# Substitutions in an antibody Fv against RuvA

The target is the Holliday junction branch migration complex subunit RuvA from Salinibacter ruber.

Target sequence (residues cited without a prefix): MIDYVSGTLVDKTTDSALVDVNGLGYRVHVPTSTYKRLPDTDEEVTLHTYHYLREDDESLYGFATKAERTVFETMTGVSRVGPKLALSALSAMTPTELRDHVMEGDKSRLTQISGVGTKTADRLIVELRDRLADLDVLEDTSPLSGGSDARAEARADALEALTELGLSKADAERSIRQVLRDNAGIQSADELVRRALKADQE

Starting Fv (heavy chain H:, light chain L:, each numbered sequentially): VH: QVQLQESGPGLVRPSQTLSLTCTVSGYSISSDYYWSWVRQPPGRGLEWIGYIYYSGSTTYNPSLKSRVTMLRDTSKNQFSLRLSSVTAADTAVYYCARDSYYYTSGDYYEPFDYWGQGSLVTVSS VL: DIQMTQSPSSLSASVGDRVTITCRASQSISSYLNWYQQKPGKAPKLLIYAASSLQSGVPSRFSGSGSGTDFTFTISSLQPEDIATYYCQQDYDTPLTFGQGTKVEIK

Co-folded model of the target and the binder:
Amino acid sequence: MIDYVSGTLVDKTTDSALVDVNGLGYRVHVPTSTYKRLPDTDEEVTLHTYHYLREDDESLYGFATKAERTVFETMTGVSRVGPKLALSALSAMTPTELRDHVMEGDKSRLTQISGVGTKTADRLIVELRDRLADLDVLEDTSPLSGGSDARAEARADALEALTELGLSKADAERSIRQVLRDNAGIQSADELVRRALKADQE
Amino acid sequence: QVQLQESGPGLVRPSQTLSLTCTVSGYSISSDYYWSWVRQPPGRGLEWIGYIYYSGSTTYNPSLKSRVTMLRDTSKNQFSLRLSSVTAADTAVYYCARDSYYYTSGDYYEPFDYWGQGSLVTVSS
Amino acid sequence: DIQMTQSPSSLSASVGDRVTITCRASQSISSYLNWYQQKPGKAPKLLIYAASSLQSGVPSRFSGSGSGTDFTFTISSLQPEDIATYYCQQDYDTPLTFGQGTKVEIK
Repeated sequence: MIDYVSGTLVDKTTDSALVDVNGLGYRVHVPTSTYKRLPDTDEEVTLHTYHYLREDDESLYGFATKAERTVFETMTGVSRVGPKLALSALSAMTPTELRDHVMEGDKSRLTQISGVGTKTADRLIVELRDRLADLDVLEDTSPLSGGSDARAEARADALEALTELGLSKADAERSIRQVLRDNAGIQSADELVRRALKADQE
Repeated sequence: QVQLQESGPGLVRPSQTLSLTCTVSGYSISSDYYWSWVRQPPGRGLEWIGYIYYSGSTTYNPSLKSRVTMLRDTSKNQFSLRLSSVTAADTAVYYCARDSYYYTSGDYYEPFDYWGQGSLVTVSS
Repeated sequence: DIQMTQSPSSLSASVGDRVTITCRASQSISSYLNWYQQKPGKAPKLLIYAASSLQSGVPSRFSGSGSGTDFTFTISSLQPEDIATYYCQQDYDTPLTFGQGTKVEIK
């Protein structure tokens, strides 16, 4: 129903954003990873949203990237996995990290998610392996904050540099995407390249 | 209604293999949950042996894993325990259980706890 | 392995008394703690899961609290049918481990 909200960020907490859309205030629940990418209050923000509707619960969840929203929707589609657990997963790791840990069967990394123990990590691996295999993480390279010309130029330069260093264009874009999800304010191509190479090796 | 029943020999000789079967009625072992074996030596505490997830994957107690095999037969709705090279220390009541699960994130659903009545296995010459 | 240390090992109390049992984990287990009741000759019965959540059909005189490493189980008013051994069990990481048990008797 509501696919995104775009407006002025009125208030933020570590787990929510209040976005004013022409006099309508939308309280949007967000994972920590999205909170870290929110601009200062009184600035413009756009969040990809998921309208969670149940018989006695109506909540709006928001994400810096479409990949995060897809993970949230995928996870809440698993029996006995609800919104709070899905948000905890996205607060603990990126969509790419989650998919990779699930595909590898790495339950020790999954127990780092708040509210996940050994039995529930095993269950997440079994239930999510096929559902996350096709996750397109390329869509989460779009920074949440509005870009400047310097940021756009740094990303272009970093992409060119990474491909010159031997990464495919797809791998370079994926690595830059991961860095920008975690560090949306980077304006230096050198720093972006340096962090992207570290993320790719992980 | 879900019911679990252990079956197998009550007496096993040292160095032999202990074999037990849990027959489940009222619920398919391939639909959900973990399916566990737990043992209790007479007058002592409980020791988890391992479980099989409904998908078929297994996890064993490291203290026993070199001697333990768990299998299932979905057509008979049964899961089994084999414990090799037994000694008198393996004398215990053996329980099978449907081992429920929860998440502590606040979204969790109430678990249900179903246990068999237990089967005493004595390891003796 | 996560070690569960339960205290006391046994206790004796009168009908109507408040009974308290503690359980300590060797590392944080969040709230992944279960409490079981075992009557002689019977399988264990789950009373409390997730440290403080009461299983359906369990009398409200039973309660639990705690998170992290320190947990408490309470019977607010001991009844004759509560004679049993009580076990805590962590459900956070394999191997799943139990406390050594607390035998509760009526004076």

All structures and effects on binding here are computed predictions, not measurements.

## Design 1: H:Tyr34 to Lys, H:Ser55 to Val

Judged against the starting design, this variant's predicted hold on the target is far looser. H:Tyr34 originally rests against Lys119 and hydrogen-bonds to its backbone, while H:Ser55 grazes Val126. The variant cannot be placed reliably. Repulsion between the new lysine and Lys119 is plausible, though neither substitution is isolated. The start remains the working design.

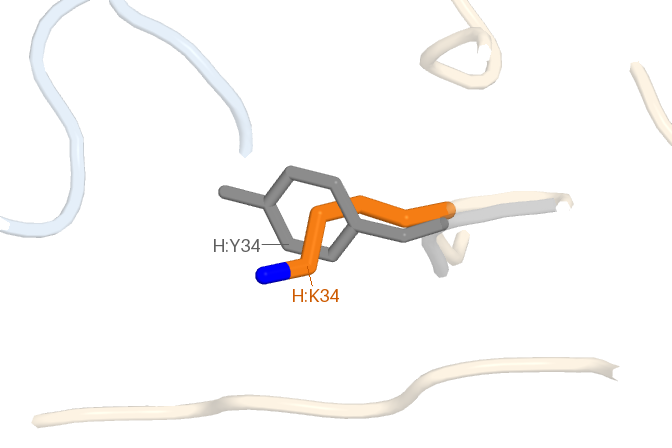
H:Tyr34 to Lys, with the old binder overlaid on the new pose (old side chain gray, new orange, target residues blue, though none is near enough to draw here). In every panel, a dashed line is a polar contact in that particular model; the text counts only contacts that most of the models share.

## Design 2: H:Ser100 to Asp, L:Tyr32 to Trp, L:Thr94 to Tyr

The computed binding outcome, compared with the working design, is a large loss. Beforehand, the H:Ser100 backbone bonds to Lys119, L:Tyr32 lies along Gly115 to Gly117 and bonds to their backbone, and L:Thr94 brushes Thr118. No dependable pose emerges afterward, so contacts cannot identify the cause. All three are dropped.

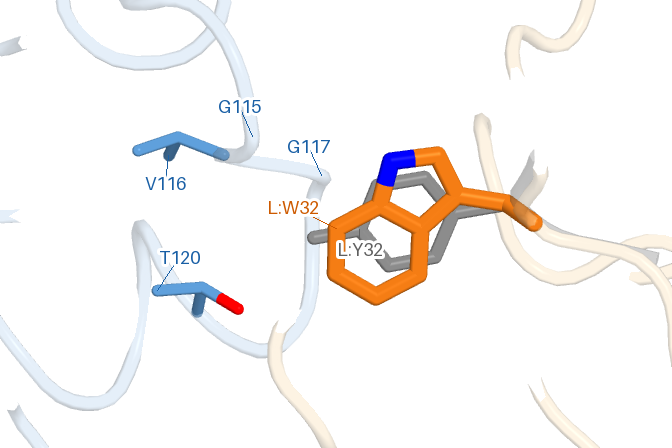
L:Tyr32 to Trp, with Gly115, Val116, Gly117 and Thr120.

## Design 3: H:Tyr114 to Ile, L:Asp91 to Ser

This pair leaves the binder's modelled hold far tighter than the working design's. Neither residue at H:114 steadily contacts the target, and L:Ser91 gives up a salt bridge to Lys119, keeping only a faint touch.

The pose shifts. H:Asp32 gains a salt bridge to Arg80, H:Tyr53 leaves Arg123 and bonds to Glu127, and H:Tyr103 meets Arg54. H:Tyr33 and H:Tyr34 lose their hydrogen bonds to Arg80 and Lys119, respectively. The gain probably reflects this reseating, but neither substitution can be credited alone. This becomes the working design.

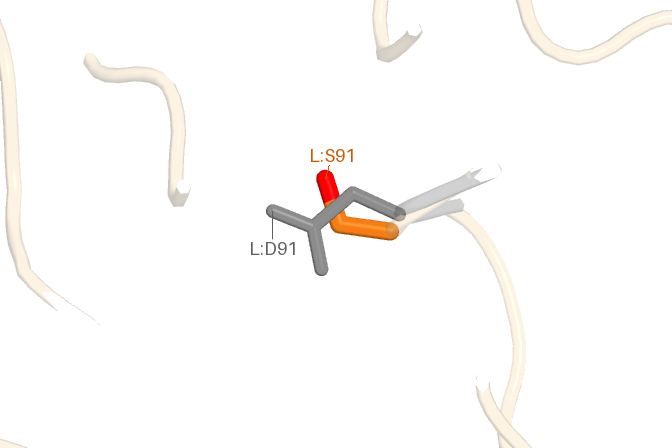
L:Asp91 to Ser, with the old binder overlaid on the new pose and no target residue within drawing range.

## Design 4: H:Gly106 to Trp, H:Asp107 to Ser, H:Tyr108 to Glu

Once these are in the sequence, affinity is expected to be far lower. In the working design, H:Gly106 pairs backbones with Lys84, H:Asp107 bonds to the Leu85 backbone, and H:Tyr108 bonds to Arg54 while covering Arg80 to Gly82. The variant has no trustworthy pose. Added bulk, a lost charge or the missing ring could each unseat this loop. None is kept.

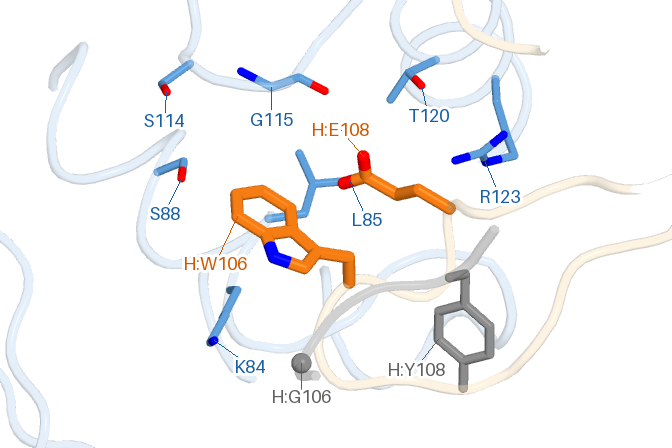
H:Gly106 to Trp and H:Tyr108 to Glu, with the old binder overlaid on the new pose, near target residues including Lys84, Leu85 and Arg123.

## Design 5: H:Ser100 to Asp, H:Pro111 to Ala

Against the target, this variant is predicted to perform on par with the working design. In the shifted pose, neither position makes a lasting target contact before or after substitution. H:Tyr103 picks up packing against Tyr52 without evident benefit. The working design stands.

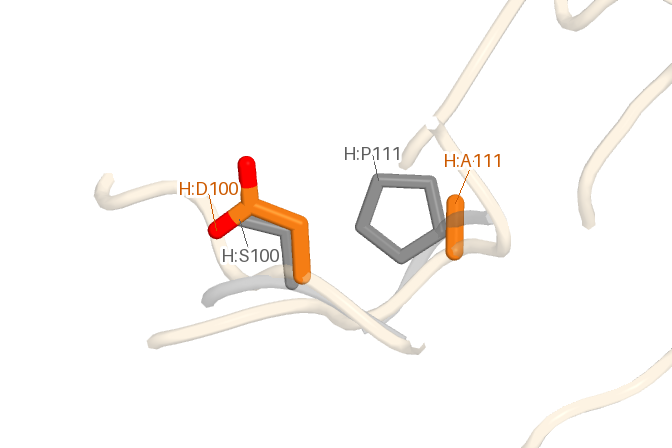
H:Ser100 to Asp and H:Pro111 to Ala, with no target residue near enough to show.

## Design 6: H:Tyr108 to Leu, L:Tyr32 to Ser, L:Tyr92 to Val

When these are applied, modelled binding probably weakens. H:Leu108 retains Arg80 but loses Val81, Gly82 and the hydrogen bond to Arg54. L:Ser32 loses an already marginal contact. L:Val92 only skims the Gly115 to Lys119 stretch, where tyrosine packs and forms backbone bonds. Contacts elsewhere also rearrange, but the pattern suggests that rings cover these glycine-rich loops better than smaller side chains. The set is dropped.

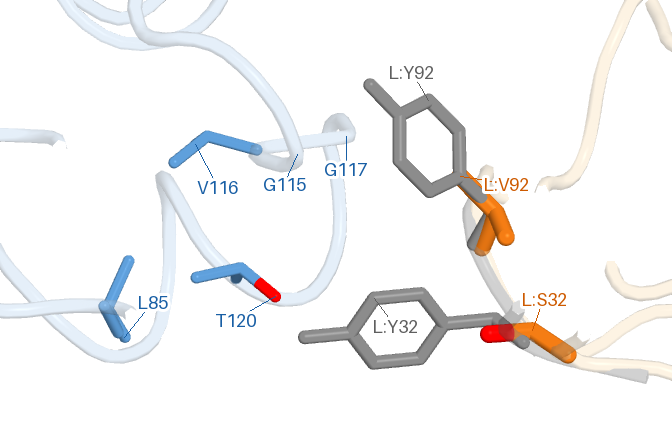
L:Tyr92 to Val and L:Tyr32 to Ser, with Leu85, Gly115, Val116, Gly117 and Thr120.

## Design 7: H:Ser100 to Asp, H:Glu110 to Asp, H:Pro111 to Ala, L:Ser91 to His

Judged against the working design, the predicted hold is slightly firmer. The shorter H:Asp110 keeps the salt bridges to Lys119 and Arg123 but stops packing against Lys119. L:His91 only grazes Lys119, and H:100 and H:111 still lack steady contacts. Elsewhere, H:Tyr53 regains Arg123 and L:Tyr32 bonds to the Gly115 backbone, so the benefit may be indirect. All four carry forward.

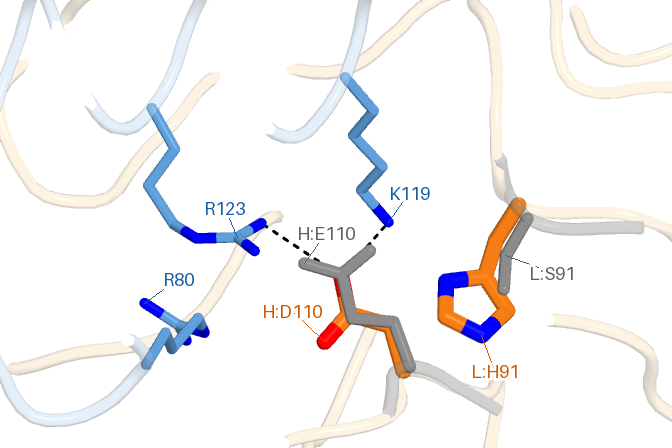
H:Glu110 to Asp and L:Ser91 to His, with Arg80, Lys119 and Arg123.

## Design 8: H:Thr59 to Tyr

The computed binding outcome, relative to the working design, is a wash. Threonine scarcely reaches Asp122, whereas tyrosine rests on Thr118, and the light chain adds contacts at Gly115 and Gly117. However, H:Tyr53 loses Val126 and Glu127, which may cancel those gains. Threonine stays.

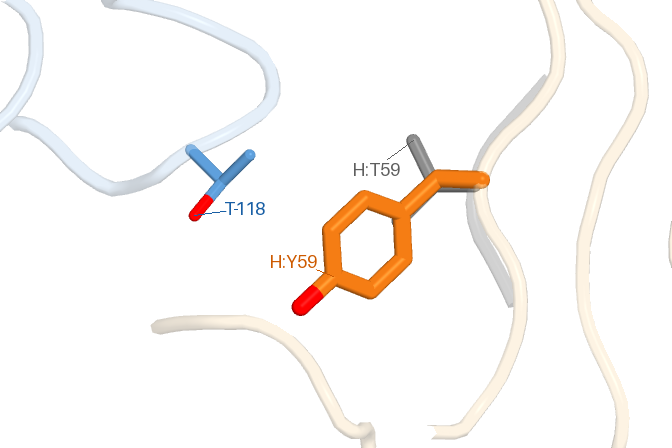
H:Thr59 to Tyr beside Thr118, with the old binder overlaid on the new pose.

## Design 9: H:Gly106 to Glu, L:Asp93 to Thr

This pair leaves the predicted hold far looser than the working design's. Beforehand, H:Gly106 bonds to the Lys84 backbone and L:Asp93 to the Thr118 backbone. Afterward, the binder's placement is uncertain. Together with design 4, this suggests that H:106 needs glycine's small size or backbone freedom, though neither design isolates it. Both substitutions are dropped.

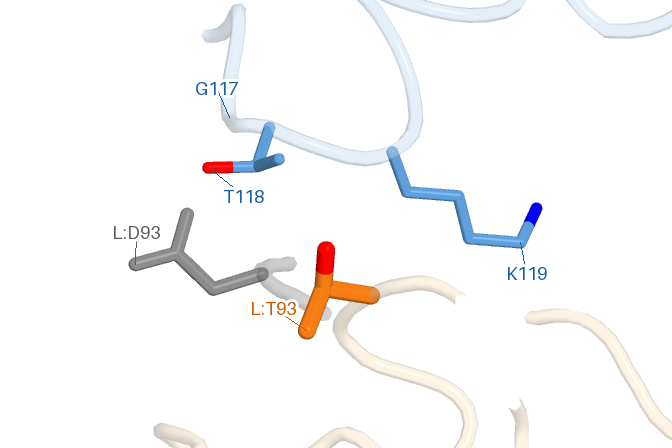
L:Asp93 to Thr, with Gly117, Thr118 and Lys119.

## Design 10: H:Ser105 to Gly, H:Tyr109 to Trp, L:Thr94 to Tyr

With these in the sequence, affinity is expected to be slightly higher. H:Gly105 turns a glancing contact with Lys84 into a backbone hydrogen bond. L:Tyr94 loses threonine's side-chain bond to Thr118 but keeps the backbone one, lies across Thr118, Lys119 and Asp122, and bonds to Asp122. H:109 has no steady contact either way, making the other two likelier contributors. All three enter the working design.

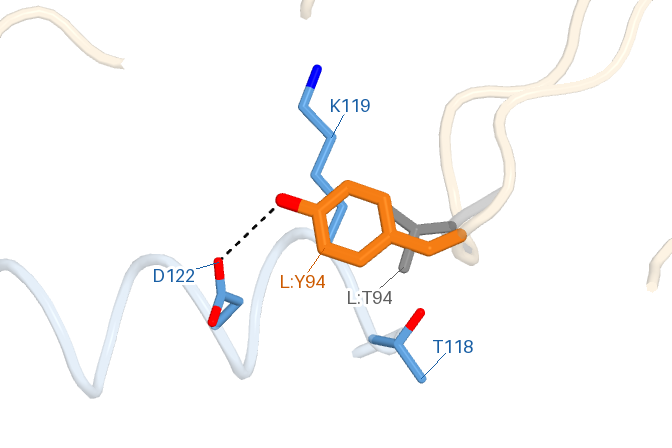
L:Thr94 to Tyr, with Thr118, Lys119 and Asp122.

## Design 11: H:Tyr34 to Glu, H:Tyr51 to Glu

In the prediction, this variant performs on par with the working design. H:Glu34 forms salt bridges with Arg80 and Lys119, where tyrosine only packs, while H:Glu51 largely loses touch with Lys119. H:Asp32 gains a bridge to Arg80 as H:Asp110 loses one, suggesting that the acids compete for the same partners. Both tyrosines stay.

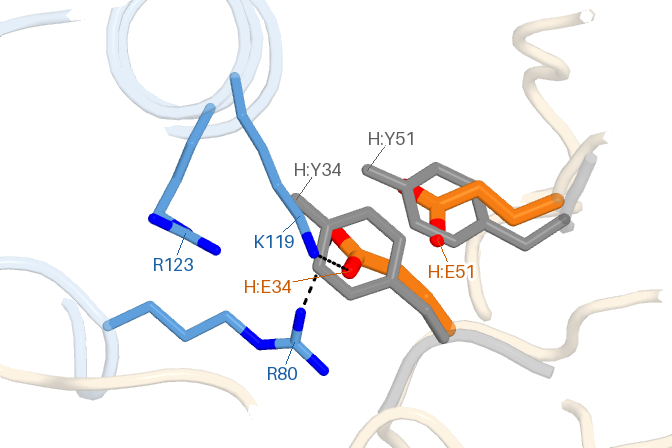
H:Tyr34 to Glu and H:Tyr51 to Glu, with Arg80, Lys119 and Arg123.

## Design 12: H:Trp109 to Tyr, L:Tyr32 to Trp, L:Tyr94 to Thr

When these are applied, modelled binding persists about unchanged. H:109 still makes no steady contact, L:Trp32 loses the bond to Gly115, and L:Thr94 gives up Asp122 while regaining its side-chain bond to Thr118. New links from H:Asp99 to Arg80 and from L:His91 to Lys119 may compensate. The working design stands.

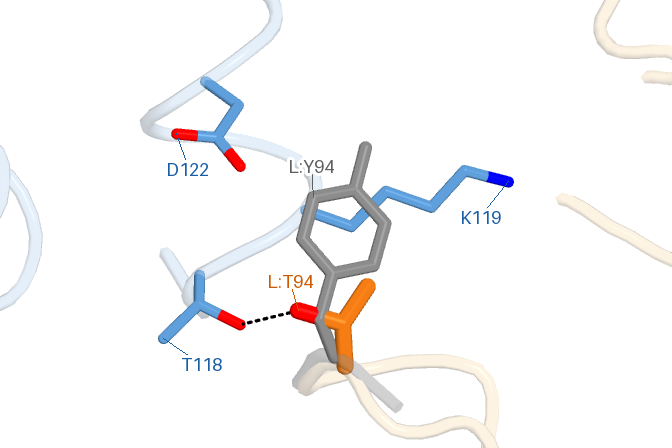
L:Tyr94 to Thr, with Thr118, Lys119 and Asp122.

## Design 13: H:Ser55 to Arg, L:Tyr32 to Trp

Judged against the working design, the predicted hold is neither firmer nor looser. H:Arg55 replaces a faint touch on Val126 with a salt bridge to Glu127, but H:Tyr54 stops packing there and L:Trp32 again loses the Gly115 bond. Neither is kept. This variant contains all three substitutions of design 2, so their effect appears to depend on the surrounding sequence and pose.

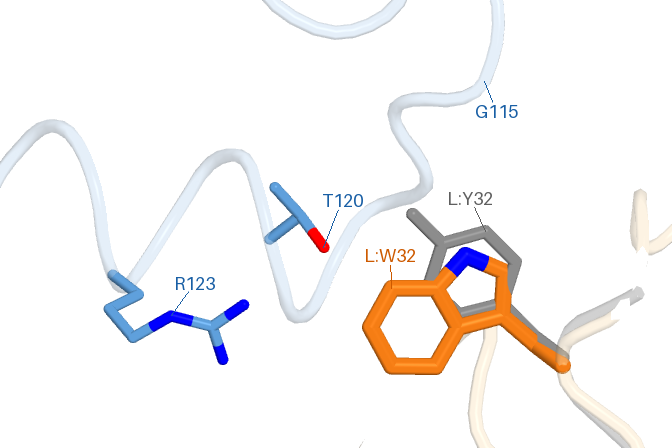
L:Tyr32 to Trp, with Gly115, Thr120 and Arg123.

## Design 14: L:Tyr92 to Phe, L:Tyr94 to Gln

The computed binding outcome, against the working design, is a wash. L:Phe92 preserves the packing along Gly115 to Gly117 and the backbone bonds to Thr118 and Lys119, suggesting that the hydroxyl is dispensable. L:Gln94 packs less widely than tyrosine but still bonds to Thr118 and Asp122. Neither carries forward.

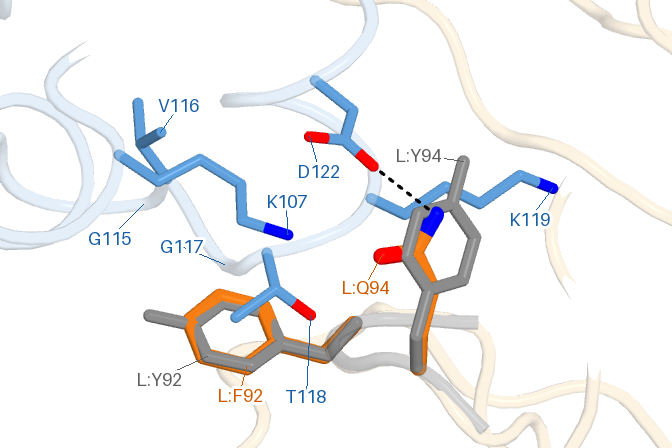
L:Tyr92 to Phe and L:Tyr94 to Gln, with target residues including Gly115 through Lys119 and Asp122.

## What the target wants from a binder

Design 10 is the best overall and is predicted to bind far better than the start. It carries H:Asp100, H:Gly105, H:Trp109, H:Asp110, H:Ala111, H:Ile114, L:His91 and L:Tyr94.

Final sequence: VH: QVQLQESGPGLVRPSQTLSLTCTVSGYSISSDYYWSWVRQPPGRGLEWIGYIYYSGSTTYNPSLKSRVTMLRDTSKNQFSLRLSSVTAADTAVYYCARDDYYYTGGDYWDAFDIWGQGSLVTVSS VL: DIQMTQSPSSLSASVGDRVTITCRASQSISSYLNWYQQKPGKAPKLLIYAASSLQSGVPSRFSGSGSGTDFTFTISSLQPEDIATYYCQQHYDYPLTFGQGTKVEIK

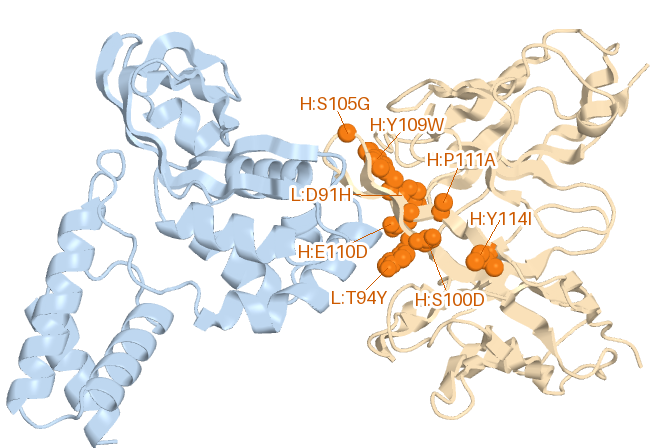
The final complex, with the target pale blue, the binder pale orange and side chains that differ from the start as orange spheres.

The predictions favor acids facing the basic patch of Arg80, Lys119 and Arg123, supplied by H:Asp99 and H:Asp110, with H:Tyr34 and H:Tyr51 packing alongside. They favor aromatic rings over the glycine-rich loops: H:Tyr108 across Ser79 to Gly82, and tyrosine or phenylalanine at L:92 across Gly115 to Gly117. The target's acids take hydrogen-bond donors, with H:Tyr53 and H:Tyr54 at Glu127, H:Tyr103 at Asp57, and tyrosine or glutamine from L:94 at Asp122. Compact H:Gly105, H:Gly106 and H:Asp107 fit against Lys84 and Leu85, while L:Asp93 holds the Thr118 backbone.

The predictions argue against lysine at H:34, replacing H:Gly106, H:Asp107 or L:Asp93, and removing the rings at H:108 and L:92, although each warning comes from combined substitutions. Extra salt bridges bring no clear predicted benefit, and the largest gain accompanies the loss of one at L:91 as the binder settles into a new pose.